Student: The target is a CMP/dCMP-type deaminase domain-containing protein from Micrococcales.

Target sequence: MTHELLPSDAELIEAASALLSRVHDPSTVRVAAAARGVSGAVYLGVSLATPRVKVCAESSAVANAKIGGEEAITTIVSVGLGVDDVPHVINPCGVCRELIPKFGHDLRTLIDTGDGVVAAAAPVELLPMPWIRARSYED

Starting nanobody, numbered sequentially: DVQLVESGGGVVQPGGSLRLSCVASGYTSRYYIMGWYRQAPGKEREKVAHIFSSGSTNYADSAKGRFTISRDESKNTVYLQMNSLRPEDTAAYYCRAANLIRRVSYWGQGTLVTVSS

Predicted complex (target, then binder):
């Protein structure tokens, strides 16, 4: 079940969108992300792409939050650039759906619900049947 | 629900300046990226500049250093100051409001800029 946006969500979308508009490169940087830490501070990230390796923007945003001393993030969004140079919210890839919540506290991920309407989703709504270890290991 | 009215176009000599205005109604700037686009005859419409509610701006390469987008929130108006105009800047200029929360845009009717001797 998706949830309504908070007023602060628009600020996050705008921050990621302004960043993407500045750094977009169709070969190497196609996505930007913004994460809000538990402190309320915003941390930015960009995707990195080569022909053989791609790294999601969300991971660099979370890395920057950790560098900034955040215990966890509470909201995250990623944006791509449309053909008319307008940024729009895109949905996280499968790697990010599994990885990013491990760094979240009551994480809200902003998504496009299918018609360009943005809503917030909880981790279980994006990955309802996650991978589960067959046994516990010490870690 | 969002209406945009452009003005300020006209005929100007190369090297001249014009200031375009876009008066907006029916929205709050906090949820929209405002921008200027242009379309020369026989060409596709292209971005000239964007301005975000934070005040951050972004420019097409052809506009950098010559054009400045700005906003006056008290008047709900977005401006494009165009300096050092060249014949290749001749186009219809359109204001656009693009919603951050929904993928919907509103366009003005356009204002014509002609740069000629």
């Amino acid at each position: 079940m998706t949830h309504e946006l908070l007023p602060s969500d628009a600020e996050l979308i705008e921050a990621a969108s302004a960043l993407l508009s500045r750094v977009h490169d169709p070969s190497t940087v196609r996505v930007a992300a913004a994460a809000r830490g538990v402190s309320g501070a915003v941390y930015l990230g960009v995707s990195l792409a080569t022909p053989r390796v791609k790294v999601c923007a969300e991971s660099s945003a979370v890395a920057n939050a950790k560098i900034g001393g955040e215990e966890a993030i509470t909201t995250i969004v990623s944006v791509g650039l449309g053909v008319d140079d307008v940024p729009h919210v895109i949905n996280p890839c499968g790697v990010c759906r599994e990885l990013i919540p491990k760094f979240g506290h009551d994480l809200r991920t902003l998504i496009d619900t299918g018609d360009g309407v943005v809503a917030a989703a909880a981790p279980v709504e994006l990955l309802p049947m996650p991978w589960i270890r067959a046994r516990s290991y010490e870690d | 629900d969002v209406q945009l009215v452009e003005s300020g176009g006209g005929v100007v000599q190369p090297g001249g300046s014009l200031r375009l205005s876009c008066v907006a109604s029916g929205y709050t700037s906090r949820y929209y990226i405002m921008g200027w686009y242009r379309q020369a005859p026989g060409k596709e419409r292209e971005k000239v500049a964007h301005i975000f509610s934070s005040g951050s701006t972004n420019y097409a390469d052809s506009a950098k250093g010559r054009f400045t987008i700005s906003r006056d929130e008290s008047k709900n108006t977005v401006y494009l100051q165009m300096n050092s105009l060249r014949p290749e800047d001749t186009a219809a200029y359109y204001c656009r409001a693009a919603n951050l929360i929904r993928r919907v845009s509103y366009w003005g009717q356009g204002t014509l800029v002609t740069v000629s001797s």

Tutor: Every structure and every effect on binding here is a computational prediction rather than a measurement.

Student: Would L100G make the binder better?

Tutor: Probably not; it looks far worse. The binder's Leu100, in CDR3, rests against Ile13 and Glu14 on a target helix. With glycine, no reliable pose emerges, perhaps because hydrophobic cover is lost and the loop becomes more flexible.

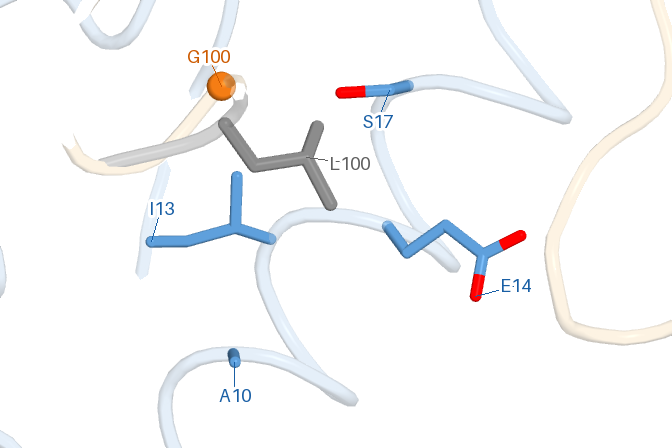
L100G beside target Ile13 and Glu14, with the old side chain gray, the new residue orange and the target blue. Only one of the repeated predictions is pictured each time, with dashes for its possible hydrogen bonds; the text follows the consensus of the predictions, so the two can differ.

Student: Would S53D, R96K and A98V together tighten or loosen the grip?

Tutor: Likely neither. In CDR2, Asp53 keeps serine's backbone hydrogen bond to target Glu14 but loses the side-chain bond and brings like charges close. In CDR3, Lys96 preserves arginine's salt bridge to target Asp84, and Val98 touches target Val86 as alanine does.

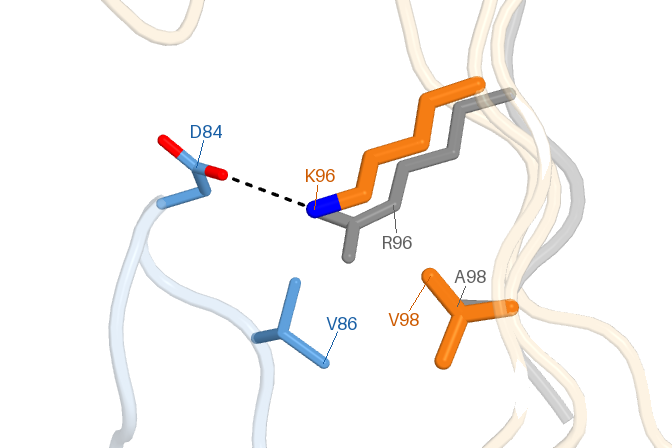
R96K and A98V with target Asp84 and Val86.

Student: If the binder carried S53D alone, would binding strengthen?

Tutor: No, predicted binding stays about the same. The side-chain bond to target Glu14 goes again, while the binder's Ser54 gains one, which may compensate.

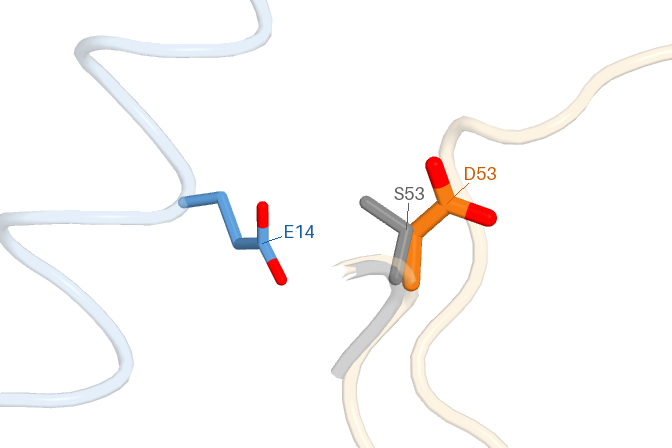
S53D with target Glu14.

Student: Would I33L, in CDR1, improve the binder?

Tutor: Probably, yes, and it becomes the reference. Ile33 sits against Pro87 on a target strand, whereas leucine only grazes it, and the binder's Leu100 loses contact with target Glu14. These contacts don't explain the gain.

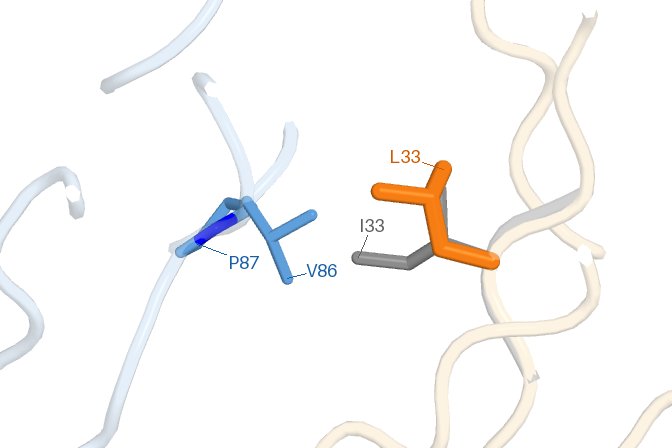
I33L with target Val86 and Pro87.

Student: Would F52N tighten or loosen the grip?

Tutor: Loosen it greatly, by prediction. The binder's Phe52, in CDR2, lies across Glu14, Ser17, Ala18 and Ser21 of the target helix. Small, polar asparagine just brushes Glu14 and Ala18, and binder Ser54 loses its backbone bond to Glu14. The broad ring seems to seat this loop.

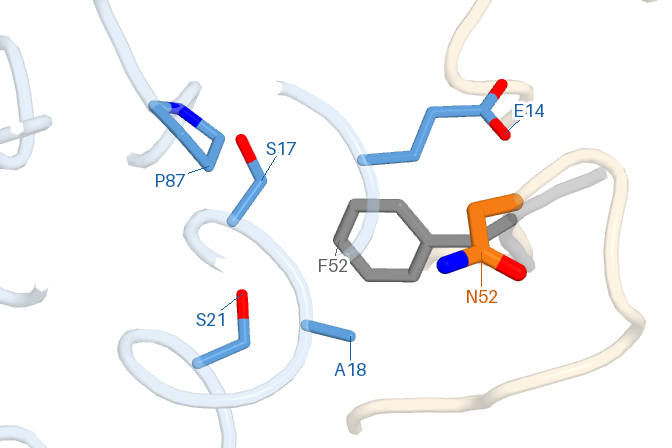
F52N with target Glu14, Ser17, Ala18 and Ser21.

Student: With S54F, would binding get stronger?

Tutor: Yes, it is predicted to, making this the reference. Phe54 keeps serine's backbone bond to target Glu14 and adds a ring against Ala10, Glu11 and Glu14, whose carbon atoms offer nonpolar surface despite the charges. The binder's Tyr31 also gains contact with target Leu5 and Ile13 and a hydrogen bond to Leu6's backbone. These gains apparently outweigh a few losses, including binder Ser53's side-chain bond.

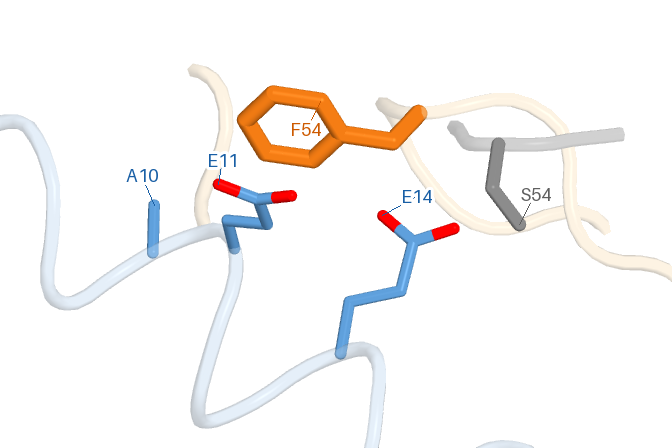
S54F with target Ala10, Glu11 and Glu14.

Student: Would S53V, S56D and R103H make a better design?

Tutor: Probably not; it looks much worse. Val53 keeps the backbone bond to target Glu14, but Asp56 gives up serine's hydrogen bonds to that residue and touches Ala18 instead. In CDR3, His103 still bonds to target His88 but lacks arginine's salt bridge to Asp112. The binder's Tyr31 loses its new contacts too. The lost polar pairings are plausible causes, though no single substitution can be blamed.

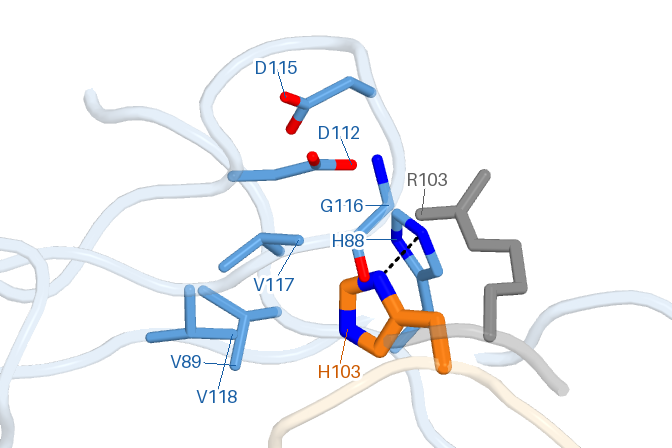
R103H with target His88, Val89, Asp112 and Gly116.

Student: Would A98M tighten or loosen the grip?

Tutor: The prediction is a looser grip. Methionine meets target Val86 just as alanine does, but the binder's Tyr31 loses target Leu6 and Ile13, and binder Gly55 loses its backbone bond to target Glu14. Despite some gains elsewhere, the long side chain may nudge the binder out of position.

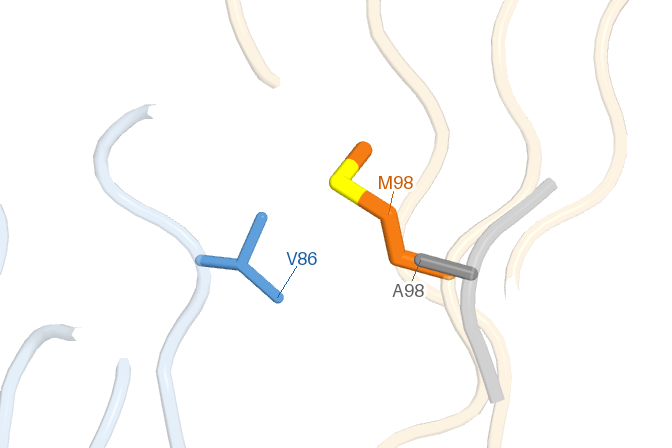
A98M with target Val86.

Student: If the binder carried F52W, G55D and R102I, would binding strengthen?

Tutor: No, it is expected to weaken sharply, with no dependable pose. In the reference, Phe52 contacts the target helix and Pro87, while the backbones of Gly55 and Arg102 bond to target Glu14 and Gly116, respectively. A bulkier ring or an acid near Glu14 could disturb this, but the effects can't be separated.

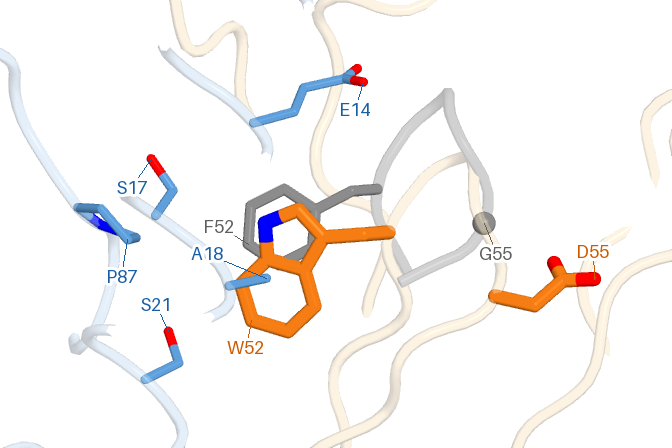
F52W and G55D with target Glu14, Ser17, Ala18 and Pro87.

Student: Would S53G, T57I and N99S make the binder better?

Tutor: Probably, yes, and all three enter the reference. Gly53 retains the backbone bond to target Glu14, while binder positions 57 and 99 make no lasting target contact before or after. The binder's Arg96 gains packing against target Asp84. That hardly explains the improvement, and no substitution earns individual credit.

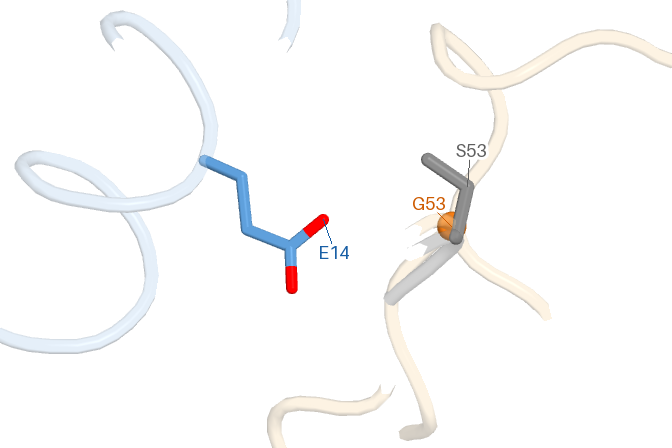
S53G with target Glu14.

Student: Would G53S, F54K and I101T tighten or loosen the grip?

Tutor: Loosen it, the prediction says. Ser53 regains a side-chain bond to target Glu14, but Lys54 loses the ring's contacts with Ala10 and Glu11 and forms no salt bridge. In CDR3, Thr101 keeps the Leu5 contact and the backbone bond to target Val118, but trades isoleucine's packing on Val118 for Ala10. The binder's Tyr31 again lets go of target Leu5, Leu6 and Ile13. Reduced hydrophobic contact may be the cost.

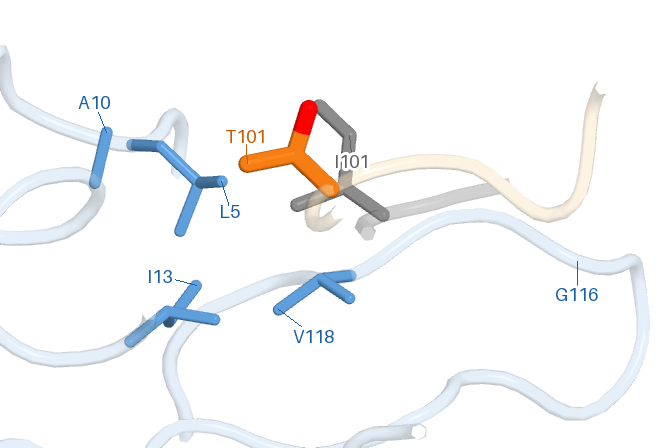
I101T with target Leu5, Ala10 and Val118.

Student: With N58H, would binding get stronger?

Tutor: No, modelled binding is about the same, so Asn58 stays. Both side chains touch target Ser21 and hydrogen-bond to its backbone, so histidine seems an adequate stand-in. The binder's framework Lys47 loses its salt bridge to target Asp85 without evident cost.

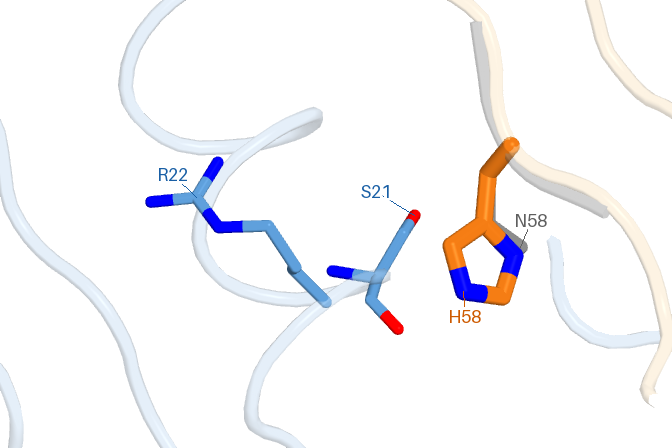
N58H with target Ser21 and Arg22.

Student: Would L33R, F52N and I101L improve the design?

Tutor: Probably not; it looks far worse and has no trustworthy pose. Arg33 puts a charge where leucine skims the target's nonpolar Val86 and Pro87, Asn52 removes the ring from the helix, and Leu101 reshapes a side chain lying against target Leu5 and Val118. F52N is very damaging alone, so this says little about the other two.

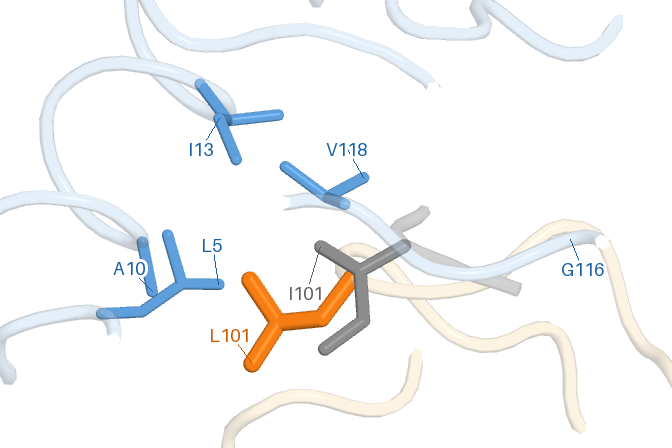
I101L with target Leu5 and Val118.

Student: Would F52R tighten or loosen the grip?

Tutor: It is predicted to loosen it drastically, leaving no convincing pose. Arginine could in principle pair with target Glu14, but a flexible, charged chain seems a poor replacement for a flat ring against Ser17, Ala18 and Pro87.

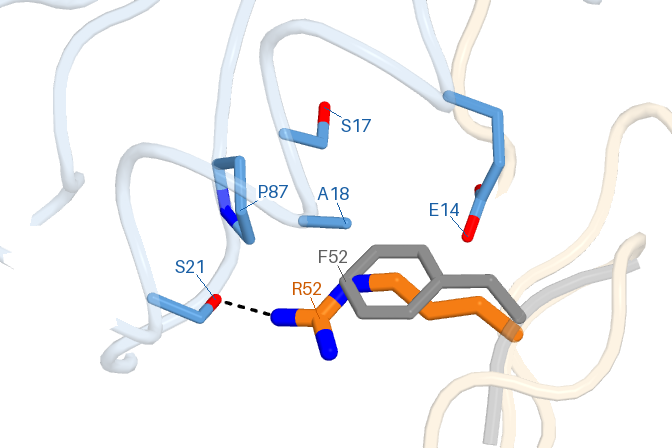
F52R with target Glu14, Ser17, Ala18 and Pro87.

Student: If the binder carried F54G, I101T and R102F, would binding strengthen?

Tutor: No, predicted binding falls steeply. Gly54 keeps its backbone bond but loses all the ring's packing on the target helix. Thr101 gives up side-chain contact with target Val118, and Phe102 touches Val117 but loses the backbone bond to Gly116, which binder Arg103 picks up. The binder's Tyr31 loses the same three contacts as with Lys54, suggesting that Phe54 helps position it, though the substitutions aren't isolated.

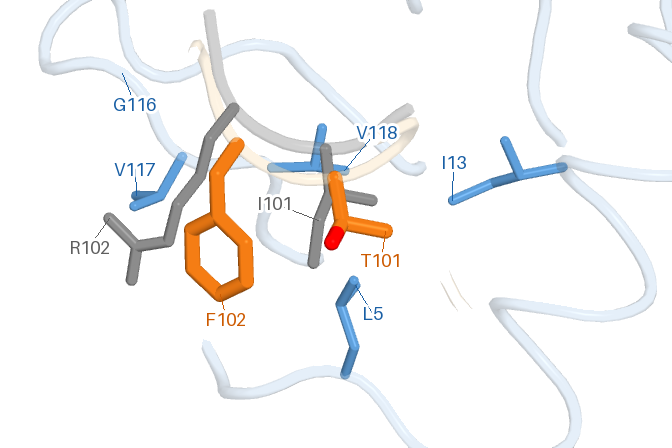
I101T and R102F with target Leu5, Gly116, Val117 and Val118.

Student: Which design is best overall?

Tutor: The one carrying I33L, S53G, S54F, T57I and N99S. Its interface is confidently modelled, and it is predicted to bind far better than the start.

Its sequence: DVQLVESGGGVVQPGGSLRLSCVASGYTSRYYLMGWYRQAPGKEREKVAHIFGFGSINYADSAKGRFTISRDESKNTVYLQMNSLRPEDTAAYYCRAASLIRRVSYWGQGTLVTVSS

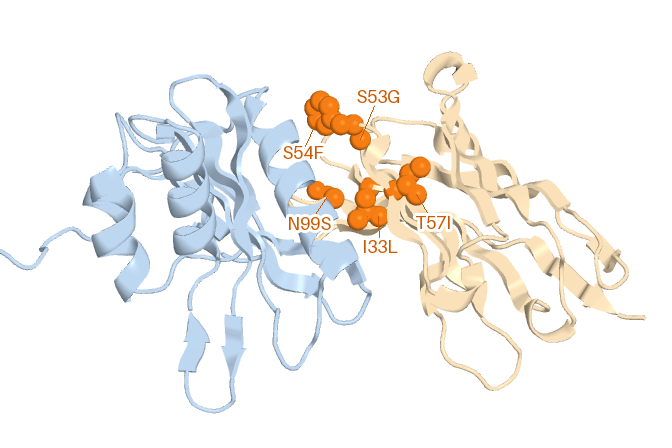
The final complex, with the target pale blue, the binder pale orange and side chains that differ from the start as orange spheres.

Student: So what does this target want from a binder?

Tutor: The predictions favor hydrophobic cover on the helix from Ala10 to Ser21, supplied by binder Phe52, Phe54 and Leu100, with Tyr31 reaching target Leu5 and Leu6. Target Glu14 takes backbone hydrogen bonds from binder positions 53 to 56, and Ser56 adds one from its side chain.

Along the target's strands and neighboring loops, the best design has binder Ile101 against Val118, Arg102's backbone bonded to Gly116, and positive charges at binder 96 and 103 facing Asp84 and Asp112. Leucine is preferred to isoleucine at binder 33, and 58 accepts asparagine or histidine.

In the binder, the predictions argue against asparagine or arginine at 52, glycine at 100 and methionine at 98. Less certainly, since the evidence comes from combined substitutions, they argue against giving up Phe54, Ser56, Ile101 or Arg103.